The target was a flagellar FlbD family protein from an unclassified Candidatus Arthromitus, possibly a single domain of it.

Target sequence: MIQLTRTNDVVFYLNSNEIERIELIPETAIILLNGKTYIVKESIDEVIRRIIEFNRKIHYQYKKSVEN

Starting nanobody binder, numbered sequentially along the chain: QVQLVETGGGLVQAGGSLRLSCAASGRGIVILNMAWFRQAPGTEREFVALIKILGPPEYADSVKGRFVISRDNDKNMAYLQMNSLKSEDTAIYYCGAGNRLPPRYIGGRLVMDYWGQGTQVTVSS

In silico complex, binder last:
């Protein structure tokens, strides 16, 4: 899950696996596989960073458990 | 509104190396996946390599072990290091990019949202 902030300052959590694509219009728009769209306050770069960081943490923990 | 520009093509001897670069630019640009394709005269455009923000890079069987794709997310750049070049690698190389988190496939073929103009790579014997 990644933490995001809607334009009305409401904080929510999103499973990055549900994301289809990201657009800038001019605010950051996150379009989900089910067609739902969130407009968030975070920049494109920050959204991408949070997706990568979360995926890295899951991959590291999975790798450690398998190697043990 | 998104522009992809390939550089680094040229003439090279068989067994040699080249490094291709792809710069993506544009207002409101969002790039999550970048890929290289190539097309020789009289053939269909074929997939070469894909780099995603998540997961390992992917390669066509014909280039595995010889080509390495990499990217610099801070600069919206992708690179294709081509080693041990063969005459059959001669083609126009195209950069593609997409704003979709999972790569999009239609009929088993990778689809990109944006394309560059291409850069010629010629491998002489």
């Amino acid at each position: 899950m990644i933490q995001l902030t809607r334009t009305n300052d409401v904080v929510f959590y999103l499973n990055s696996n549900e994301i289809e694509r990201i657009e800038l219009i001019p605010e950051t728009a996150i379009i989900l596989l089910n067609g739902k769209t969130y407009i968030v306050k975070e920049s494109i770069d920050e959204v991408i960073r949070r997706i990568i960081e979360f995926n890295r943490k899951i991959h590291y923990q999975y790798k450690k458990s398998v190697e043990n | 509104q998104v522009q992809l520009v390939e550089t680094g093509g040229g003439l090279v001897q068989a067994g040699g190396s080249l490094r291709l670069s792809c710069a993506a630019s544009g207002r409101g640009i969002v790039i999550l996946n970048m890929a290289w394709f190539r097309q020789a005269p009289g053939t269909e455009r074929e997939f070469v390599a894909l780099i995603k923000i998540l997961g390992p890079p992917e390669y066509a069987d014909s280039v595995k072990g010889r080509f390495v794709i990499s990217r610099d997310n801070d600069k919206n750049m992708a690179y294709l290091q081509m080693n041990s070049l063969k005459s059959e690698d001669t083609a126009i190389y195209y950069c593609g990019a997409g704003n979709r988190l999972p790569p999009r496939y239609i009929g088993g073929r990778l689809v990109m949202d944006y394309w560059g103009q291409g850069t010629q790579v010629t491998v002489s014997s």

Nothing was measured in the lab: structures were predicted, and each effect was judged from a computed score for the interface.

Trial 1 changed R to Q at position 100, in the binder's CDR3, and the modelled interaction stayed about as strong. R100 had formed a salt bridge with target E20 while lying against the like-charged target R21. Glutamine kept the contact with R21 but shed both the attraction and the repulsion, which may have cancelled out. The starting design remained the running best.

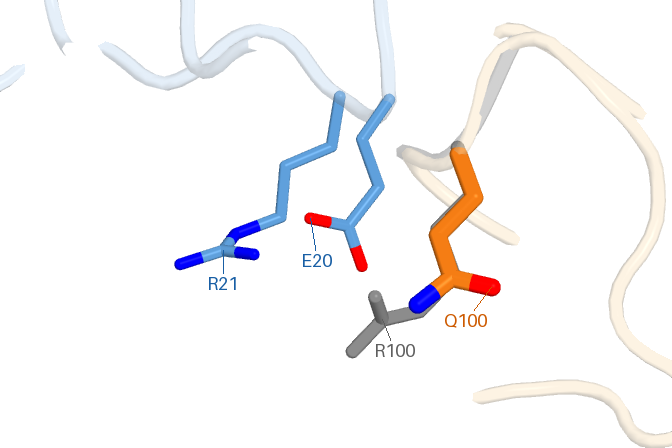
R to Q at binder position 100 near target E20 and R21, with the old side chain gray, the new one orange and target residues blue. Dashes in these pictures mark polar contacts in a single prediction; the description keeps to bonds found in a majority of the models.

Trial 2, I to F at position 53 in CDR2, was inferior by the score and was dropped. I53 had only grazed I48, I51 and I52, a hydrophobic patch on a target helix. With phenylalanine the complex could not be modelled reliably, so the idea that the ring was too bulky remained a guess.

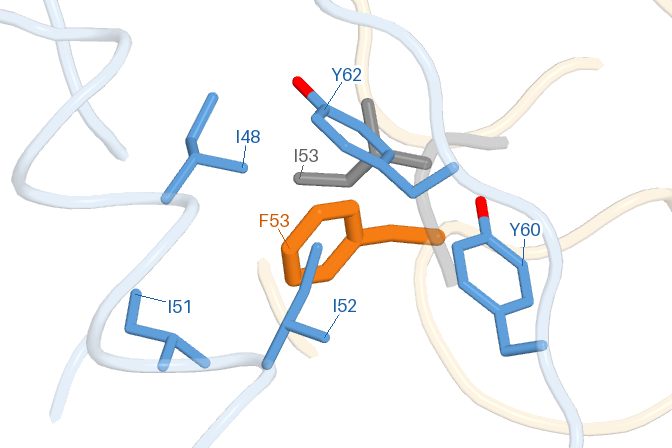
I to F at binder position 53, with target I48, I51, I52, Y60 and Y62.

In trial 3, P to R at position 102 in CDR3 made the modelled interaction stronger. Proline had rested against target E20, whereas arginine formed a hydrogen bond to target N17. A long side chain with hydrogen-bond donors at its tip probably suited this polar spot better than proline, which has none. R102 was carried forward in the new running best.

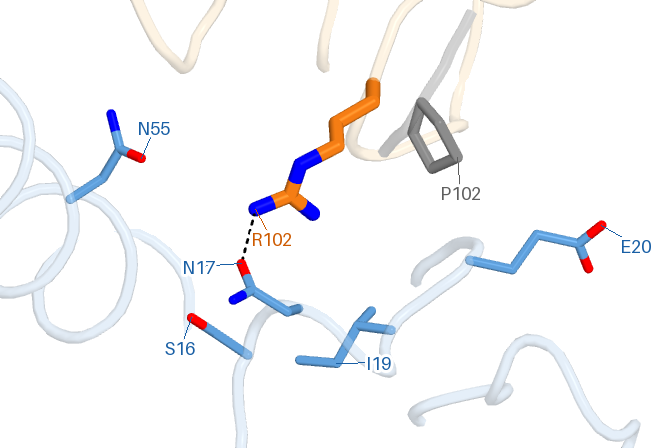
P to R at binder position 102, with target S16, N17, I19, E20 and N55.

Trial 4 tried I to L at position 53, and predicted binding was essentially unchanged. In the running best, I53 lay against target I48 and I52, and leucine met the same residues. The helical patch seemed to accept either aliphatic shape at this size. I53 was retained.

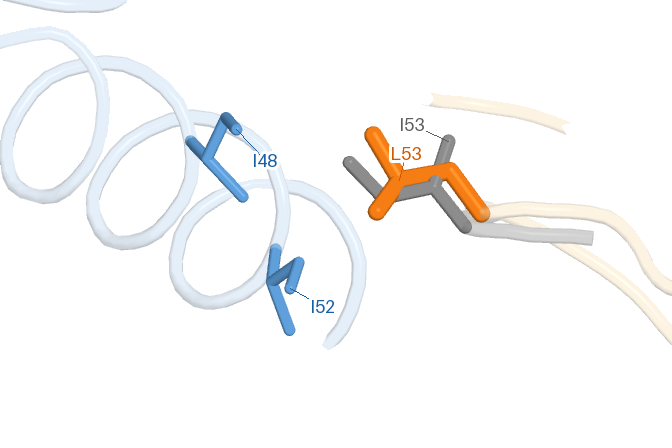
I to L at binder position 53, with target I48 and I52.

R to W at position 100, in trial 5, came out level with the running best. Tryptophan gave up the salt bridge to target E20, removed the repulsion from target R21, and lay against both residues. As with glutamine, losses and gains may have balanced, and R100 stayed.

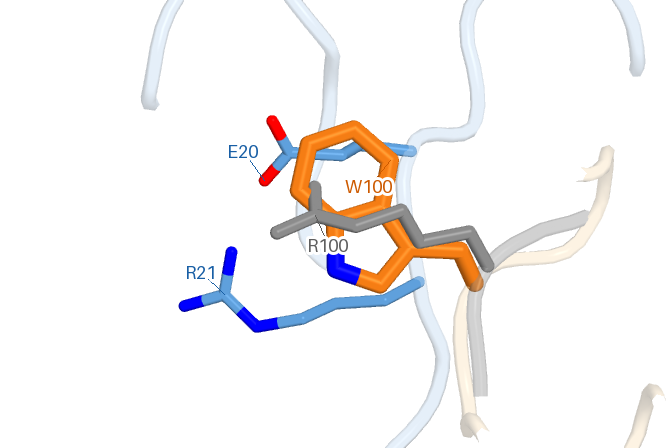
R to W at binder position 100, with target E20 and R21.

Trial 6 substituted V to L at position 30 in CDR1, and the design was predicted to bind more weakly. V30 had bridged I22 and E23 on a target strand and I44 on the helix. Leucine touched only the helix, at I44 and I48, and the binder shifted, separating its L32 from target I48 and its N99 from target R21. The longer side chain apparently could not fit without displacing its neighbours, and it was not kept.

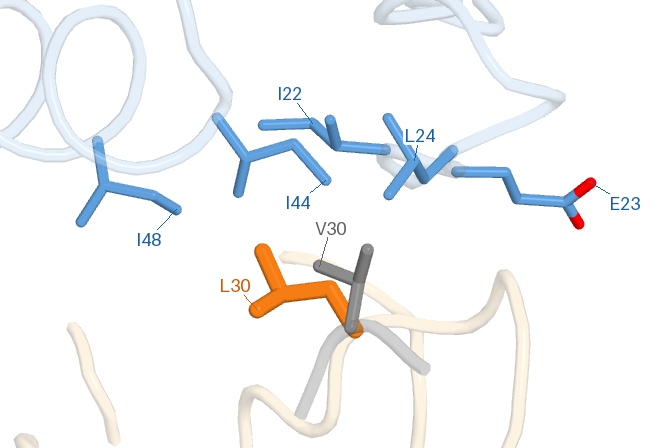
V to L at binder position 30, with target I22, E23, L24, I44 and I48.

In trial 7, N to V at position 99 in CDR3 was superior by the score. N99 had lain against target R21, while valine only brushed E20 and R21, so its own contacts did not explain the gain. Elsewhere, binder G28 formed a backbone-to-backbone hydrogen bond with target L24, and binder R100 no longer sat close to the positive charge of R21. Valine may have acted indirectly, by adjusting how the loops settled. V99 joined R102 in the running best.

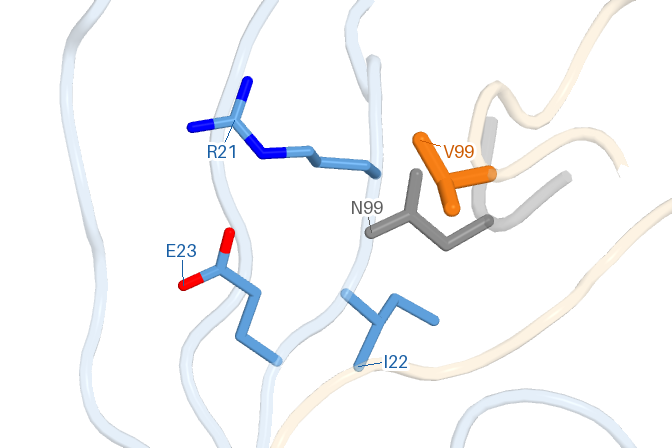
N to V at binder position 99, with target R21, I22 and E23.

With G to P at position 28 in CDR1, trial 8 was predicted to bind more tightly. The backbone hydrogen bond from G28 to target L24 gave way to nonpolar contact between the proline ring and target L24 and I44. The binder shifted, bringing its I31 against target I22, E23 and I44. In exchange, binder V30 left target I22, L32 left target I48, and I53 left target I52. Proline may have both supplied hydrophobic surface and stiffened the loop in a shape that seated I31 well. P28 was carried forward with V99 and R102.

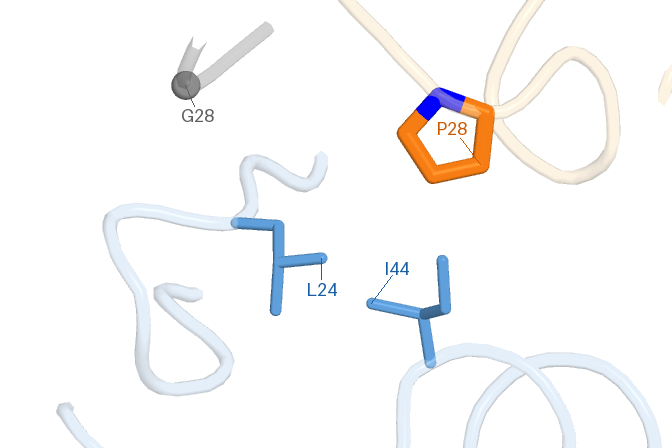
G to P at binder position 28, with the old binder laid onto the new pose and target L24 and I44 drawn.

Trial 9, R to H at position 100, made no appreciable difference to the score. Histidine stayed against target E20 without the salt bridge. Binder R102 moved its hydrogen bond with target N17 to that residue's backbone, and binder V99 lost touch with target R21. Since glutamine, tryptophan and histidine had all matched arginine, the salt bridge appeared dispensable. The running best kept R100.

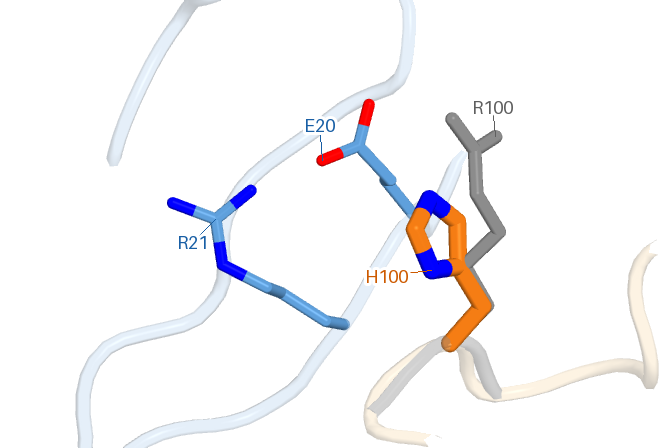
R to H at binder position 100, with target E20 and R21.

Trial 10 changed L to S at position 101 in CDR3, and the modelled interaction became far weaker. L101 had pressed its side chain against target I19 while its backbone hydrogen-bonded to that of target E20. The serine variant gave no trustworthy arrangement to inspect. A small polar side chain presumably could not replace the hydrophobic contact that supported this backbone pairing, and L101 stayed.

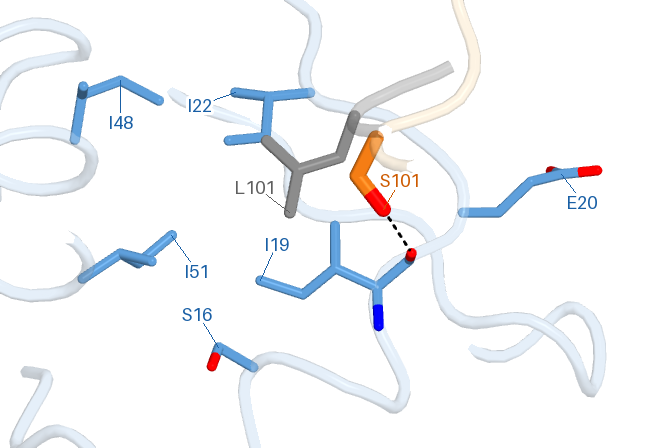
L to S at binder position 101, with target S16, I19, E20, I22, I48 and I51.

L to Y at position 101, in trial 11, was far inferior by the score and was discarded. Tyrosine preserved the contact with target I19 and the backbone bond to E20, and also reached I51. Binder V30 and R102 gained contact with target I48 and N17, respectively. However, binder I53 lost target I48, V99 lost target R21, and R102 lost its hydrogen bond to the backbone of target S16. The larger ring may have unsettled the surrounding fit. Together with serine, this suggested a site that needed a nonpolar side chain of about leucine's size.

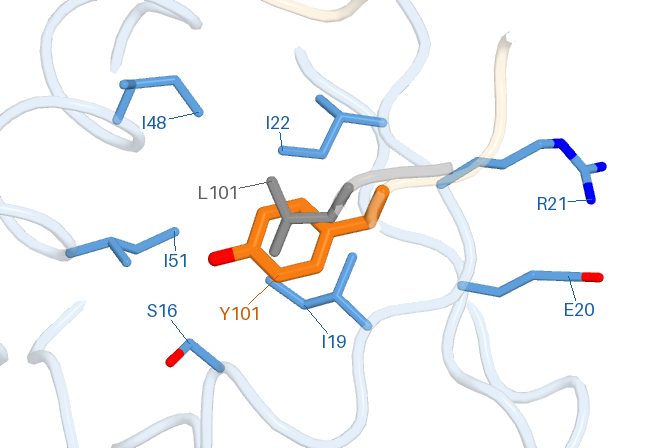
L to Y at binder position 101, with target S16, I19, E20, R21, I22, I48 and I51.

In trial 12, V to Y at position 30 was predicted to bind much more weakly. Tyrosine touched target I44, as valine had, but binder P28 came away from I44 and binder I31 lost target I22 and E23. Like leucine earlier, a larger residue here seemed to pull other binder residues off their partners. V30 was retained.

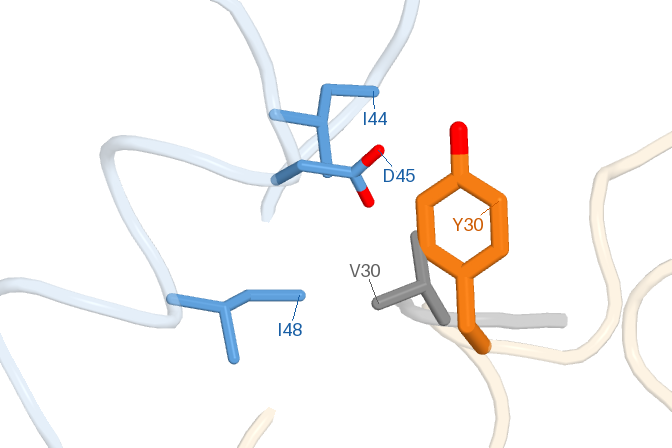
V to Y at binder position 30, with target I44, D45 and I48.

Trial 13 made the substitution I to F at position 31 in CDR1, and the modelled interaction weakened sharply. I31 had sat between the target's strand and helix, touching I22, E23, I44 and I48. The phenylalanine variant could not be placed on the target with confidence. Its rigid ring was plausibly too large for that space, and the running best stood.

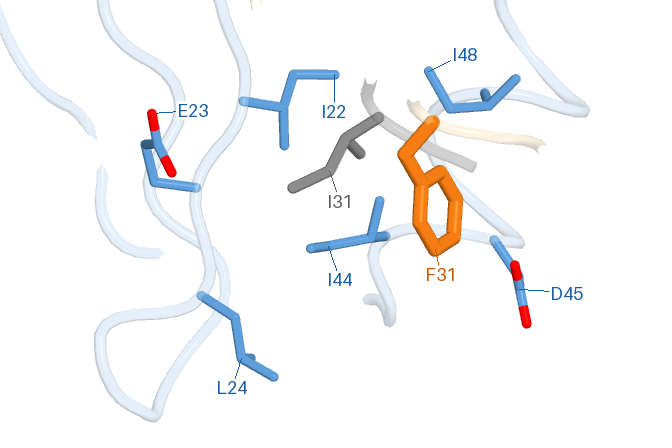
I to F at binder position 31, with target I22, E23, L24, I44, D45 and I48.

For trial 14, L to F at position 54 in CDR2, predicted binding was far weaker. L54 had covered target I51 and I52, and phenylalanine kept both and added I48. Binder R102 gained contact with target N17, while binder I31 lost target E23. These modest changes did not explain so large a drop, but they showed that touching more of the helix did not guarantee a better score. L54 was kept.

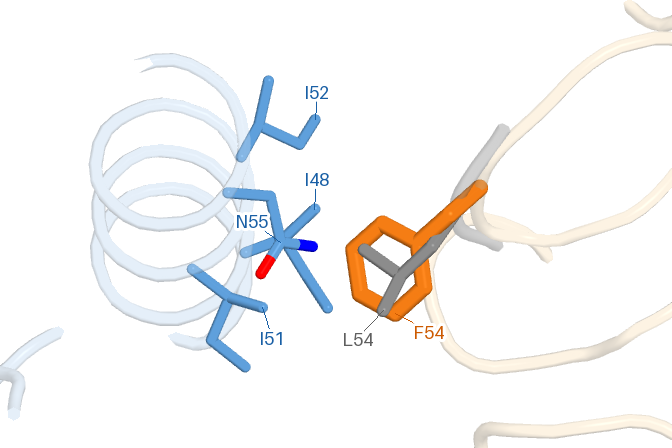
L to F at binder position 54, with target I48, I51, I52 and N55.

Trial 15, I to P at position 31, was inferior to the running best by the score and was set aside. Proline retained the helix contacts with target I44 and I48 but no longer reached I22 and E23 on the strand. Binder V30 picked up E23, while binder P28 lost target I44 and V99 lost target R21. Proline was probably too short to span strand and helix, and may also have constrained the loop.

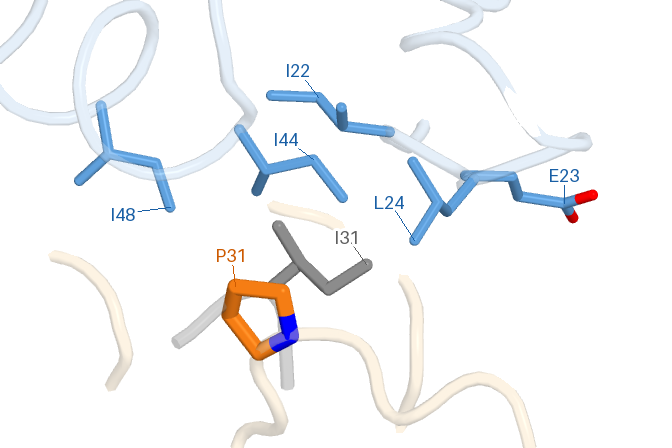
I to P at binder position 31, with target I22, E23, L24, I44 and I48.

In trial 16, I to L at position 31 left the modelled interaction about the same. Leucine touched target I22 and I44 but not E23 or I48, and binder I53 and V99 lost target I48 and R21, respectively. Unlike proline, it still linked strand to helix, and it was less bulky than phenylalanine, which may be why it was tolerated. I31 stayed.

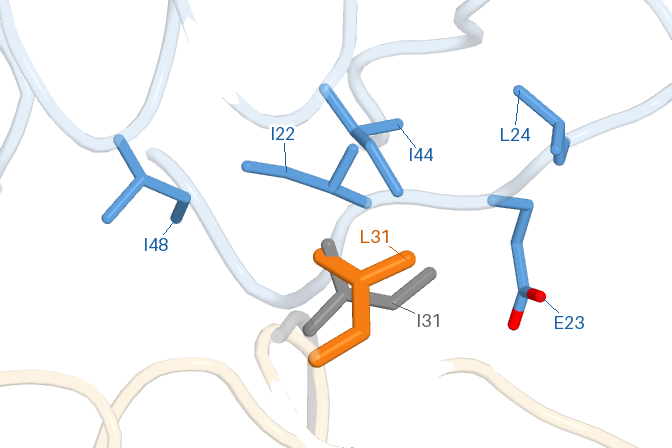
I to L at binder position 31, with target I22, E23, L24, I44 and I48.

The overall best was the design from trial 8, carrying G to P at position 28, N to V at position 99 and P to R at position 102. It was far superior to the start by the score, and its interface was predicted with confidence.

Final binder sequence: QVQLVETGGGLVQAGGSLRLSCAASGRPIVILNMAWFRQAPGTEREFVALIKILGPPEYADSVKGRFVISRDNDKNMAYLQMNSLKSEDTAIYYCGAGVRLRPRYIGGRLVMDYWGQGTQVTVSS

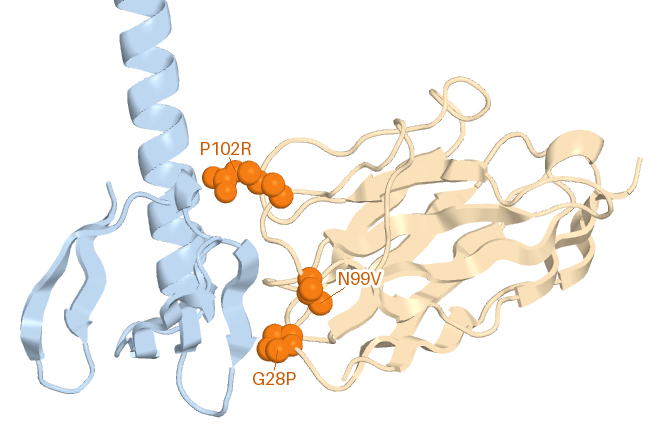
The whole final complex, with the target pale blue, the binder pale orange and the side chains that differ from the start as orange spheres.

Overall, the predictions favored closely fitting aliphatic side chains over the target's hydrophobic surface, from I19, I22 and L24 to the helical I44, I48, I51 and I52. In CDR1, that meant proline at binder position 28 against L24 and I44, a compact valine at 30, and isoleucine or leucine at 31 to span I22 and I44. In CDR2, it meant isoleucine or leucine at 53 and leucine at 54 along the helix. In CDR3, it meant leucine at 101 against I19, with its backbone paired to E20.

At the polar margin, the predictions favored arginine at binder position 102, hydrogen-bonding to target S16 and N17, and valine over asparagine at 99. Position 100 accepted varied side chains, and the salt bridge between binder R27 and target E23 went untested. The substitutions to avoid, by the score, were aromatic rings at binder positions 30, 31, 53, 54 and 101, along with leucine at 30, proline at 31 and serine at 101.